# Substitutions in a nanobody against a HutD-family protein

Our target was a HutD-family protein from Bdellovibrio bacteriovorus.

Target sequence: MIQLLKSSSYQRMPWKNGLGVTDQIDLAASEIKSSQPYAWRLSSALVAASNPFSIFEGYNRLLSVVEGDGLILNQNPLLPLQVCEFSGDDHTDCQLIGSPVRDLGLIFNPKTHRARMQFHTLPNVSESVFSLREEIQFFYVVQGKMRMAGQTAEAQDCFKLTQETQVKIQNTGSETLGYYQISLSHI

Starting nanobody, numbered sequentially along the chain: EVQLVESGGGLVQPGGSLRLSCAASDYTFNALNMGWYRQAPGKGREFVAAIFRSGDTAYADSVKGRFTISRDNSKNTVYLQMNSLRAEDTAVYYCAARLSVLSPGDYWGQGTQVTVSS

Co-folded model of the target and the binder:
């Protein structure tokens, strides 16, 4: 099944400290007793100021900076489009390199799921075909327009694929398409 | 190529107000992450305010509650409303745009001087 998730449909969740906002893209209910009600959560956050990340006990995190100058996580820089994996158990000091950032993040329970996050580009007027092995795939658009299964995603939109073994992605536009592929499977 | 032109700077007394404008020349204006930065003499350039393509805004702590960023896509223009100005707000104010994370660097305007003096 292929679903287009428009950014206008995301659930907005302001942070308690007032220093950011999380836009929840999608999640799955937890399958076991855990510190969170979900097995995984995909979100894009506006980080408006330097502040530590919340603790997500028993979870792993994948994170990338989509817009802005980047982050410094425990003295290690995370520049735009780089992907970082870290434990949700850790105290993570987060500093802005400069401007506020918008990020893309996956929080997942490694006892039930494994995940990957990869950034891709597709030149103007071209296409790519993916063989898909994981149960769930997300294609999150950073720049340009992505055409898939007769639908078009714009920047900040996301396609969700469930139980698909192949997909064709087309860039019919004039600019380079930049996007993330997020893959999830049960372990 | 995007060109950015700032206007609206000037001399103002403490507690006064100014409205800065940044006109963009590019057809893709509504896809931009736009921001304001400032640089006081002998200091580095610092973040002031941003407006994202989504309409989300963010502010430096020093200006929260006093400054408001907005955009008018019909005029390809971003505004910075500056209220309750203080002497420490004295700087050259620069407009910046980020068209693409895939492209090197940002586009910057030439700057507009804001001077807060009694």
């Amino acid at each position: 099944m292929i679903q287009l998730l428009k950014s206008s449909s995301y659930q907005r969740m302001p942070w308690k400290n007032g220093l950011g906002v999380t836009d929840q893209i999608d999640l799955a209910a937890s399958e076991i007793k855990s510190s969170q009600p979900y097995a995984w959560r995909l979100s894009s956050a506006l980080v408006a100021a330097s502040n530590p990340f919340s603790i997500f006990e028993g979870y792993n995190r994948l994170l990338s900076v989509v817009e802005g100058d980047g982050l410094i996580l425990n003295q290690n820089p995370l520049l735009p489009l780089q992907v970082c994996e870290f434990s949700g158990d850790d105290h993570t000091d987060c500093q802005l390199i400069g401007s506020p950032v918008r990020d893309l993040g996956l929080i997942f329970n490694p006892k039930t799921h494994r995940a990957r996050m990869q950034f891709h580009t597709l030149p103007n007027v071209s296409e790519s075909v993916f063989s898909l092995r994981e149960e769930i795939q997300f294609f999150y658009v950073v720049q340009g327009k992505m055409r898939m299964a007769g639908q078009t995603a714009e920047a900040q939109d996301c396609f969700k694929l469930t139980q698909e073994t192949q997909v064709k992605i087309q860039n019919t536009g004039s600019e380079t398409l930049g996007y993330y592929q997020i893959s999830l499977s049960h372990i | 190529e995007v060109q950015l032109v700032e206007s609206g700077g000037g001399l103002v007394q403490p507690g006064g107000s100014l409205r800065l404008s940044c006109a963009a020349s590019d057809y893709t204006f509504n896809a931009l992450n736009m921001g304001w930065y400032r640089q006081a003499p002998g200091k580095g350039r610092e973040f002031v305010a941003a407006i994202f393509r989504s309409g989300d805004t963010a502010y430096a702590d020093s200006v929260k509650g006093r400054f408001t960023i907005s955009r008018d896509n019909s005029k390809n223009t971003v505004y910075l409303q500056m209220n309750s100005l203080r002497a420490e707000d004295t700087a050259v104010y620069y407009c910046a745009a980020r068209l693409s994370v895939l492209s090197p660097g940002d586009y910057w305007g030439q700057g507009t001087q804001v001077t807060v003096s009694s």

Every structure and every effect of a substitution was inferred by computation rather than measured.

## Trial 1: A58T and L102T

We began with the nanobody's A58T in CDR2 and L102T in CDR3, which together were predicted to be deleterious. Neither the variant nor its parent, the best design so far, could be placed reliably on the target, so contacts offered no explanation.

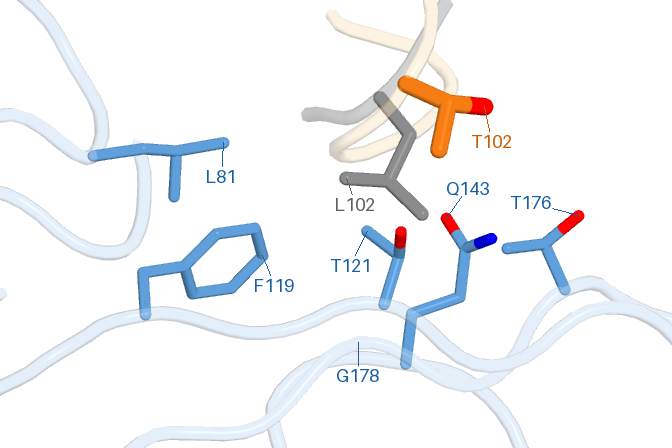
L102T near target L81, F119, Q143 and T176, with the old side chain gray, the new one orange and target residues blue. Here and below, any dashes link polar atoms that lie close in one sampled model; the text counts only contacts that most of the models share.

## Trial 2: L102P

Predicted binding was weaker with L102P. Proline restricts the backbone and may have strained CDR3, though without a dependable pose that was only a guess.

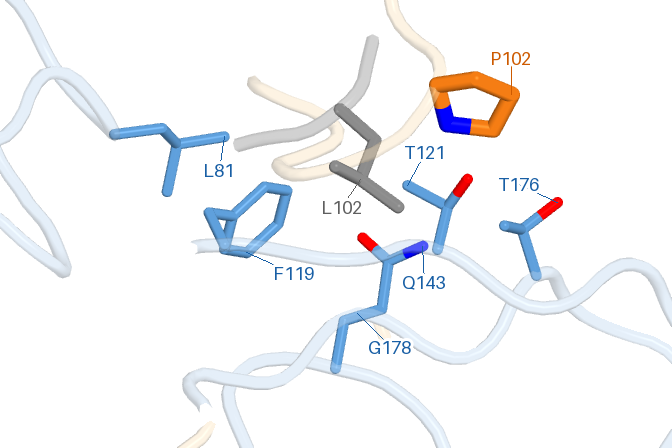
L102P with target L81, F119, Q143 and T176.

## Trial 3: R98F

R98F, also in CDR3, was predicted to be damaging. It traded a positive charge for an aromatic ring, and the binding geometry stayed uncertain.

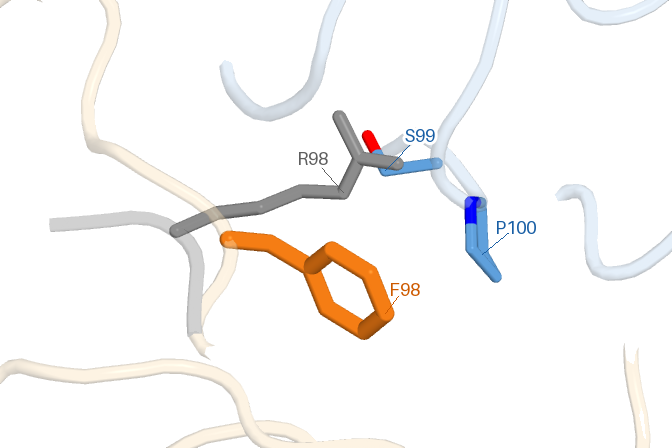
R98F with target S99 and P100, the old binder laid onto the new pose.

## Trial 4: F52V and L99I

Pairing F52V in CDR2 with L99I in CDR3 gave weaker predicted binding. Both introduced beta-branched side chains, but we could neither separate their effects nor trust the pose.

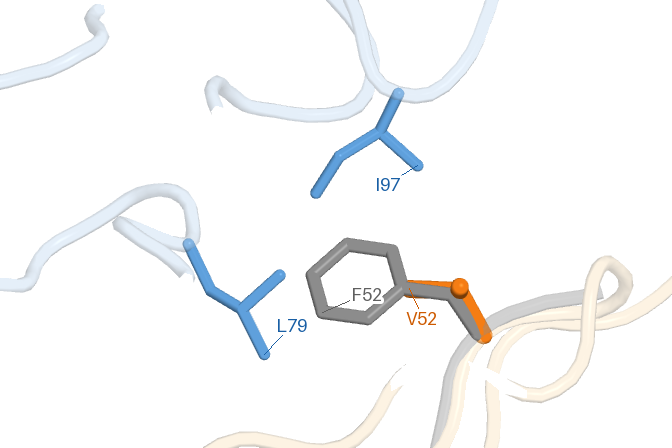
F52V with target L79 and I97, the old binder laid onto the new pose.

## Trial 5: L102N

Back in CDR3, L102N was predicted to be deleterious. An amide replaced a hydrophobic group of similar size, again with no reliable contacts to read.

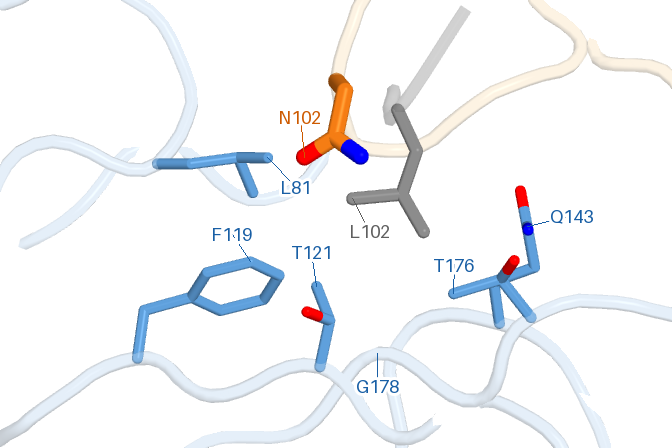
L102N with target L81, F119, Q143 and T176.

## Trial 6: F52V and S100L

F52V with CDR3's S100L was predicted to be damaging. One removed a ring and the other a hydroxyl; the placement remained too uncertain to blame either.

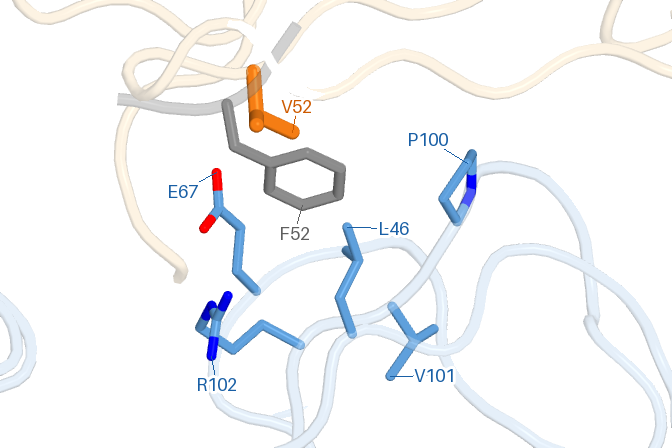
F52V with target L46, E67, P100, V101 and R102.

## Trial 7: L102S

With L102S, predicted binding was weaker and the pose still unsettled. Every replacement at this position had given up hydrophobic surface, which hinted that leucine's mattered. The starting nanobody remained the parent.

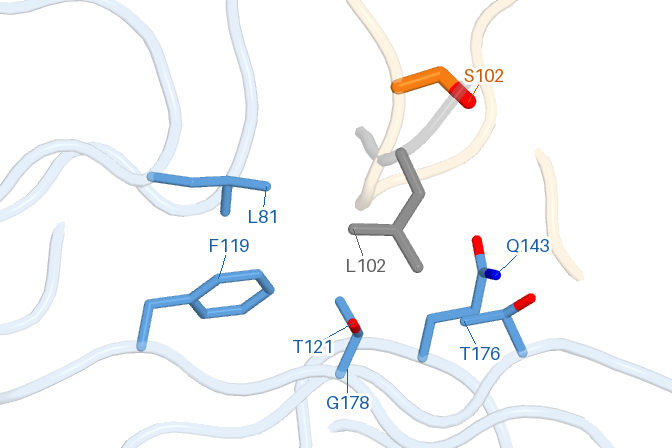
L102S with target L81, F119, Q143 and T176.

## Trial 8: S54G

S54G, in CDR2, was predicted to be beneficial and became the parent. The previous parent's pose had been unreliable, and G54 made no consistent contact with the target, so contacts did not explain the gain. Perhaps glycine let the loop turn more comfortably.

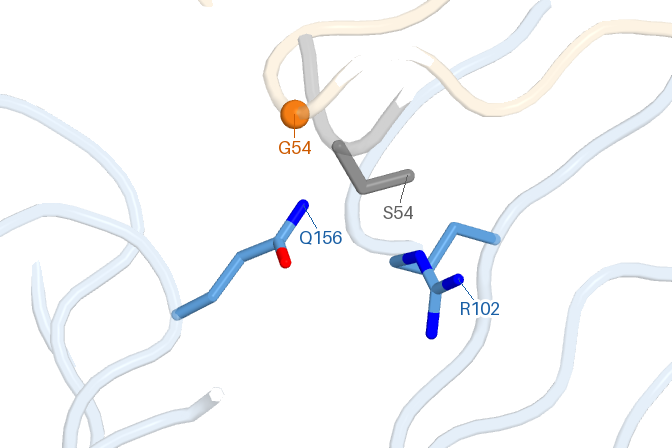
S54G with target R102 and Q156.

## Trial 9: N33T

In CDR1, N33T was predicted to be advantageous. Asparagine had only grazed target E67 and G68, whereas threonine hydrogen-bonded to E67. A hydroxyl is a good partner for a carboxylate, which plausibly explained the gain. We carried T33 forward.

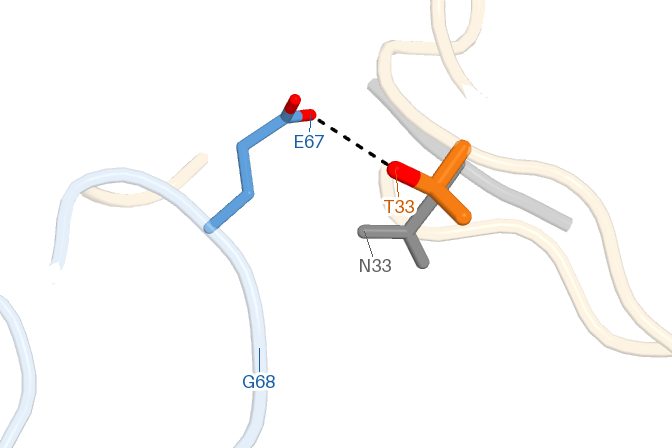
N33T with target E67 and G68.

## Trial 10: F52Y and V101A

Predicted binding was weaker when F52Y in CDR2 came with V101A in CDR3. F52 had rested against target L46, E67 and P100; tyrosine kept only E67. Alanine retained the backbone hydrogen bond to target Q143 but lost valine's packing against target L81 and V142.

The framework gained contacts, Y37 hydrogen-bonding to target D69 and F47 meeting target G98. Lost hydrophobic packing probably outweighed them, though either substitution could have been responsible.

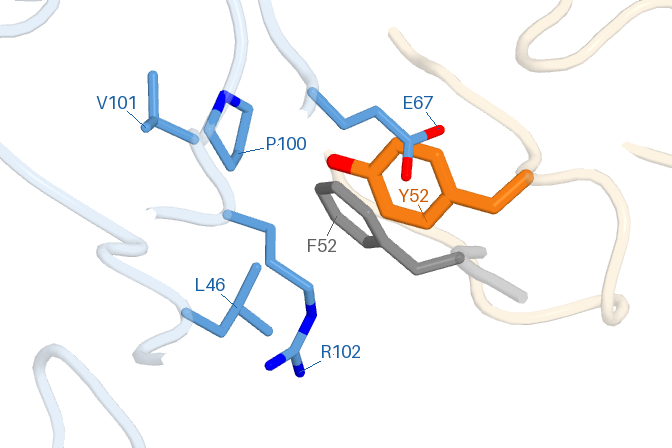
F52Y with target L46, E67, P100, V101 and R102.

## Trial 11: R53Q

R53Q, in CDR2, was predicted to be beneficial. Arginine had merely brushed target A155. Glutamine lay against target E67, hydrogen-bonded to it through both backbone and side chain, and also bonded to the backbone of target V142. Nearby, the nanobody's F52 reached target R102, and its V101 settled against target Q143.

The shorter, neutral side chain seemed to fit this polar patch better than arginine, even beside an acidic residue. Q53 joined the parent.

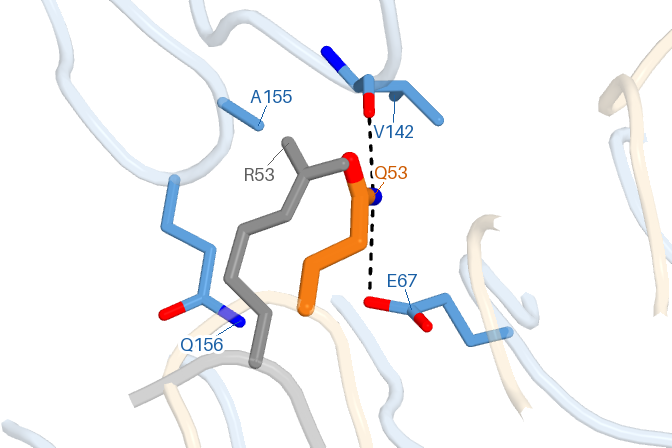
R53Q with target E67, V142, A155 and Q156.

## Trial 12: L32N and Q53Y

L32N in CDR1 and Q53Y in CDR2 were together predicted to be deleterious. Position 32 only skimmed target E67 and Q143, before and after. Y53 lay against target A155 and Q156, with a backbone hydrogen bond to Q156, but gave up glutamine's contacts with E67 and V142. The nanobody's V101 also lost its packing against Q143.

Losing E67 was a plausible cause, but this pair could not tell us whether tyrosine itself was at fault.

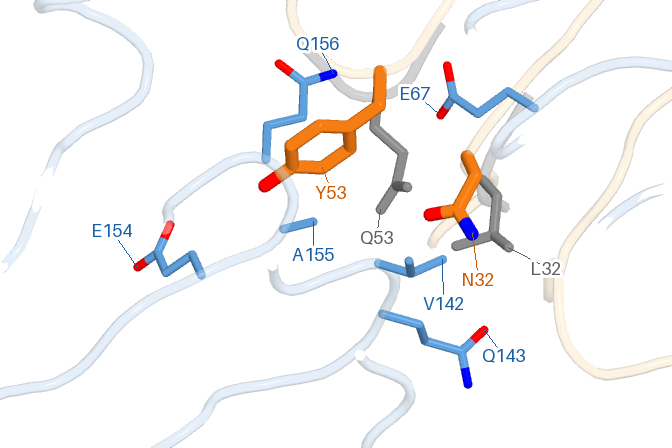
Q53Y and L32N with target E67, V142, Q143, A155 and Q156.

## Trial 13: F52R

F52R was predicted to be severely damaging. The CDR2 phenylalanine had nestled among target L46, E67, P100, V101 and R102; with arginine, the nanobody no longer had a dependable pose. A flexible, charged side chain was probably a poor match for this partly hydrophobic surface, especially beside the target's own arginine.

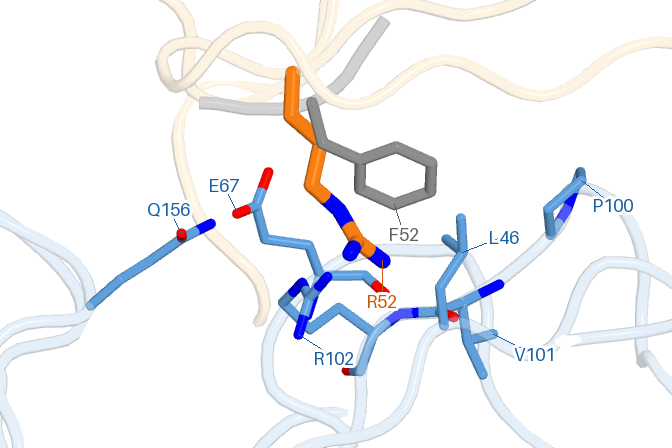
F52R with target L46, E67, P100, V101 and R102, the variant laid onto the earlier design's pose.

## Trial 14: L32N and V101L

L32N with CDR3's V101L was predicted to be neutral. Position 32 stayed at the margin. L101 kept target V142 and reached E67, but lost valine's packing against L81 and Q143 and its backbone hydrogen bond to Q143. The nanobody's Q53 shifted its packing from target E67 to A155, and its L102 met target G178. Gains and losses apparently balanced, and the parent stayed.

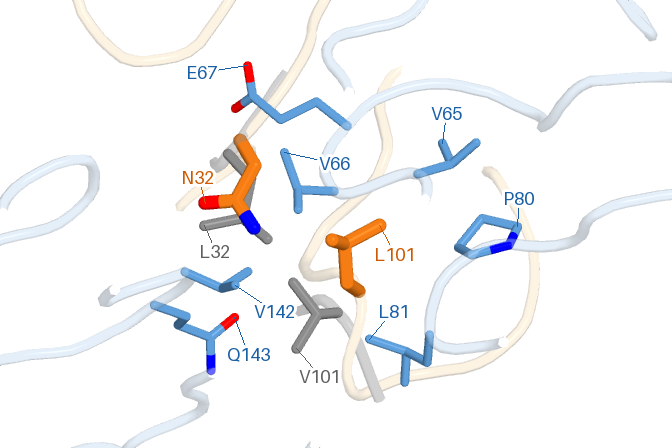
V101L and L32N with target E67, L81, V142 and Q143.

## Trial 15: Q53Y and T57I

Q53Y and T57I, both in CDR2, gave stronger predicted binding. Y53 dropped glutamine's side-chain contacts with target E67 and V142 but kept the backbone hydrogen bond to E67. It lay against target Q143 and A155 and hydrogen-bonded to E175 and the backbone of G144. Position 57 only grazed target L46, before and after.

Elsewhere, the nanobody's F52 exchanged target L46 and R102 for G68, and its V101 reached target E67. Its D56 lost a salt bridge to target R12 and gained a hydrogen bond to Q156.

Unlike in trial 12, tyrosine held on to E67 while finding new polar partners. That may explain the contrast, but neither substitution was tested alone. Both were carried forward.

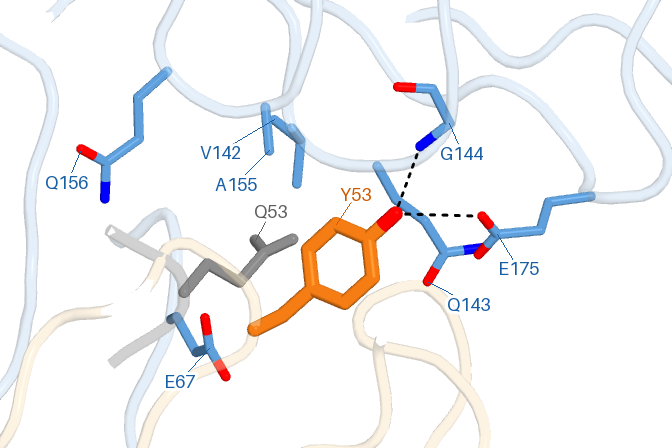
Q53Y with target E67, Q143, G144, A155 and E175.

## Trial 16: V101L

On its own, V101L was predicted to be tolerated, with essentially no change. Leucine kept valine's packing against target E67 and backbone hydrogen bond to Q143, and added V142. The nanobody's R98, however, lost its salt bridge to target D69, possibly cancelling the gain. Valine stayed.

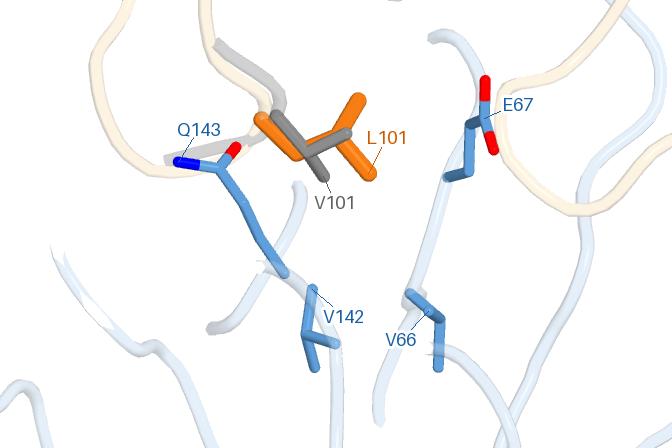
V101L with target V66, E67, V142 and Q143.

## What this target wants

The best design came from trial 15 and differed from the start by N33T, R53Y, S54G and T57I. Its predicted binding was far stronger, although the modelled interface was only moderately confident.

Final sequence: EVQLVESGGGLVQPGGSLRLSCAASDYTFNALTMGWYRQAPGKGREFVAAIFYGGDIAYADSVKGRFTISRDNSKNTVYLQMNSLRAEDTAVYYCAARLSVLSPGDYWGQGTQVTVSS

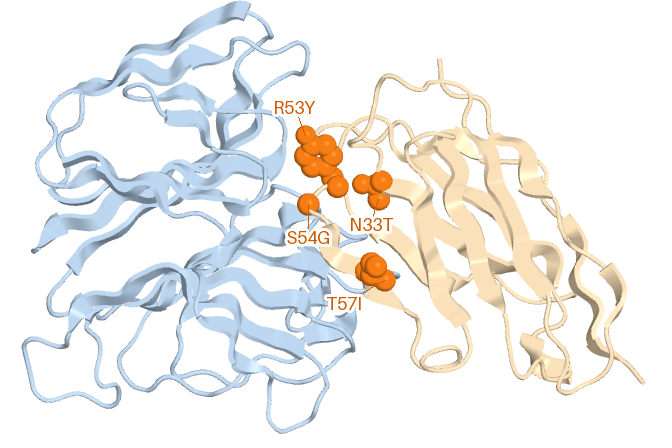
The final complex, with the target pale blue, the binder pale orange and side chains that differ from the start as orange spheres.

So what did the predictions favor? First, partners for target E67 and Q143. The nanobody's T33 and the backbone of Y53 hydrogen-bonded to E67, while its S100 and the backbone of V101 bonded to Q143. Position 53 did well with neutral hydrogen-bonding side chains, glutamine or, alongside I57, tyrosine. Glycine was preferred to serine at 54.

Second, they favored hydrophobic side chains at nanobody positions 52, 101 and 102. F52 covered target E67, G68, P100 and V101, with the nanobody's F47 and A58 also against P100. Position 101 accepted valine or leucine, and L102 lay against target F119, Q143, T176 and G178.

Third, the favored design paired charges: the nanobody's D56 with target R102, and its R98 with target D69, which framework Y37 also hydrogen-bonded.

The predictions argued against phenylalanine at nanobody position 98, proline or polar residues at 102 and, above all, arginine at 52. The warnings at 98 and 102 came from uncertain poses, and valine or tyrosine at 52 and alanine at 101 were disfavored only in combination with other substitutions.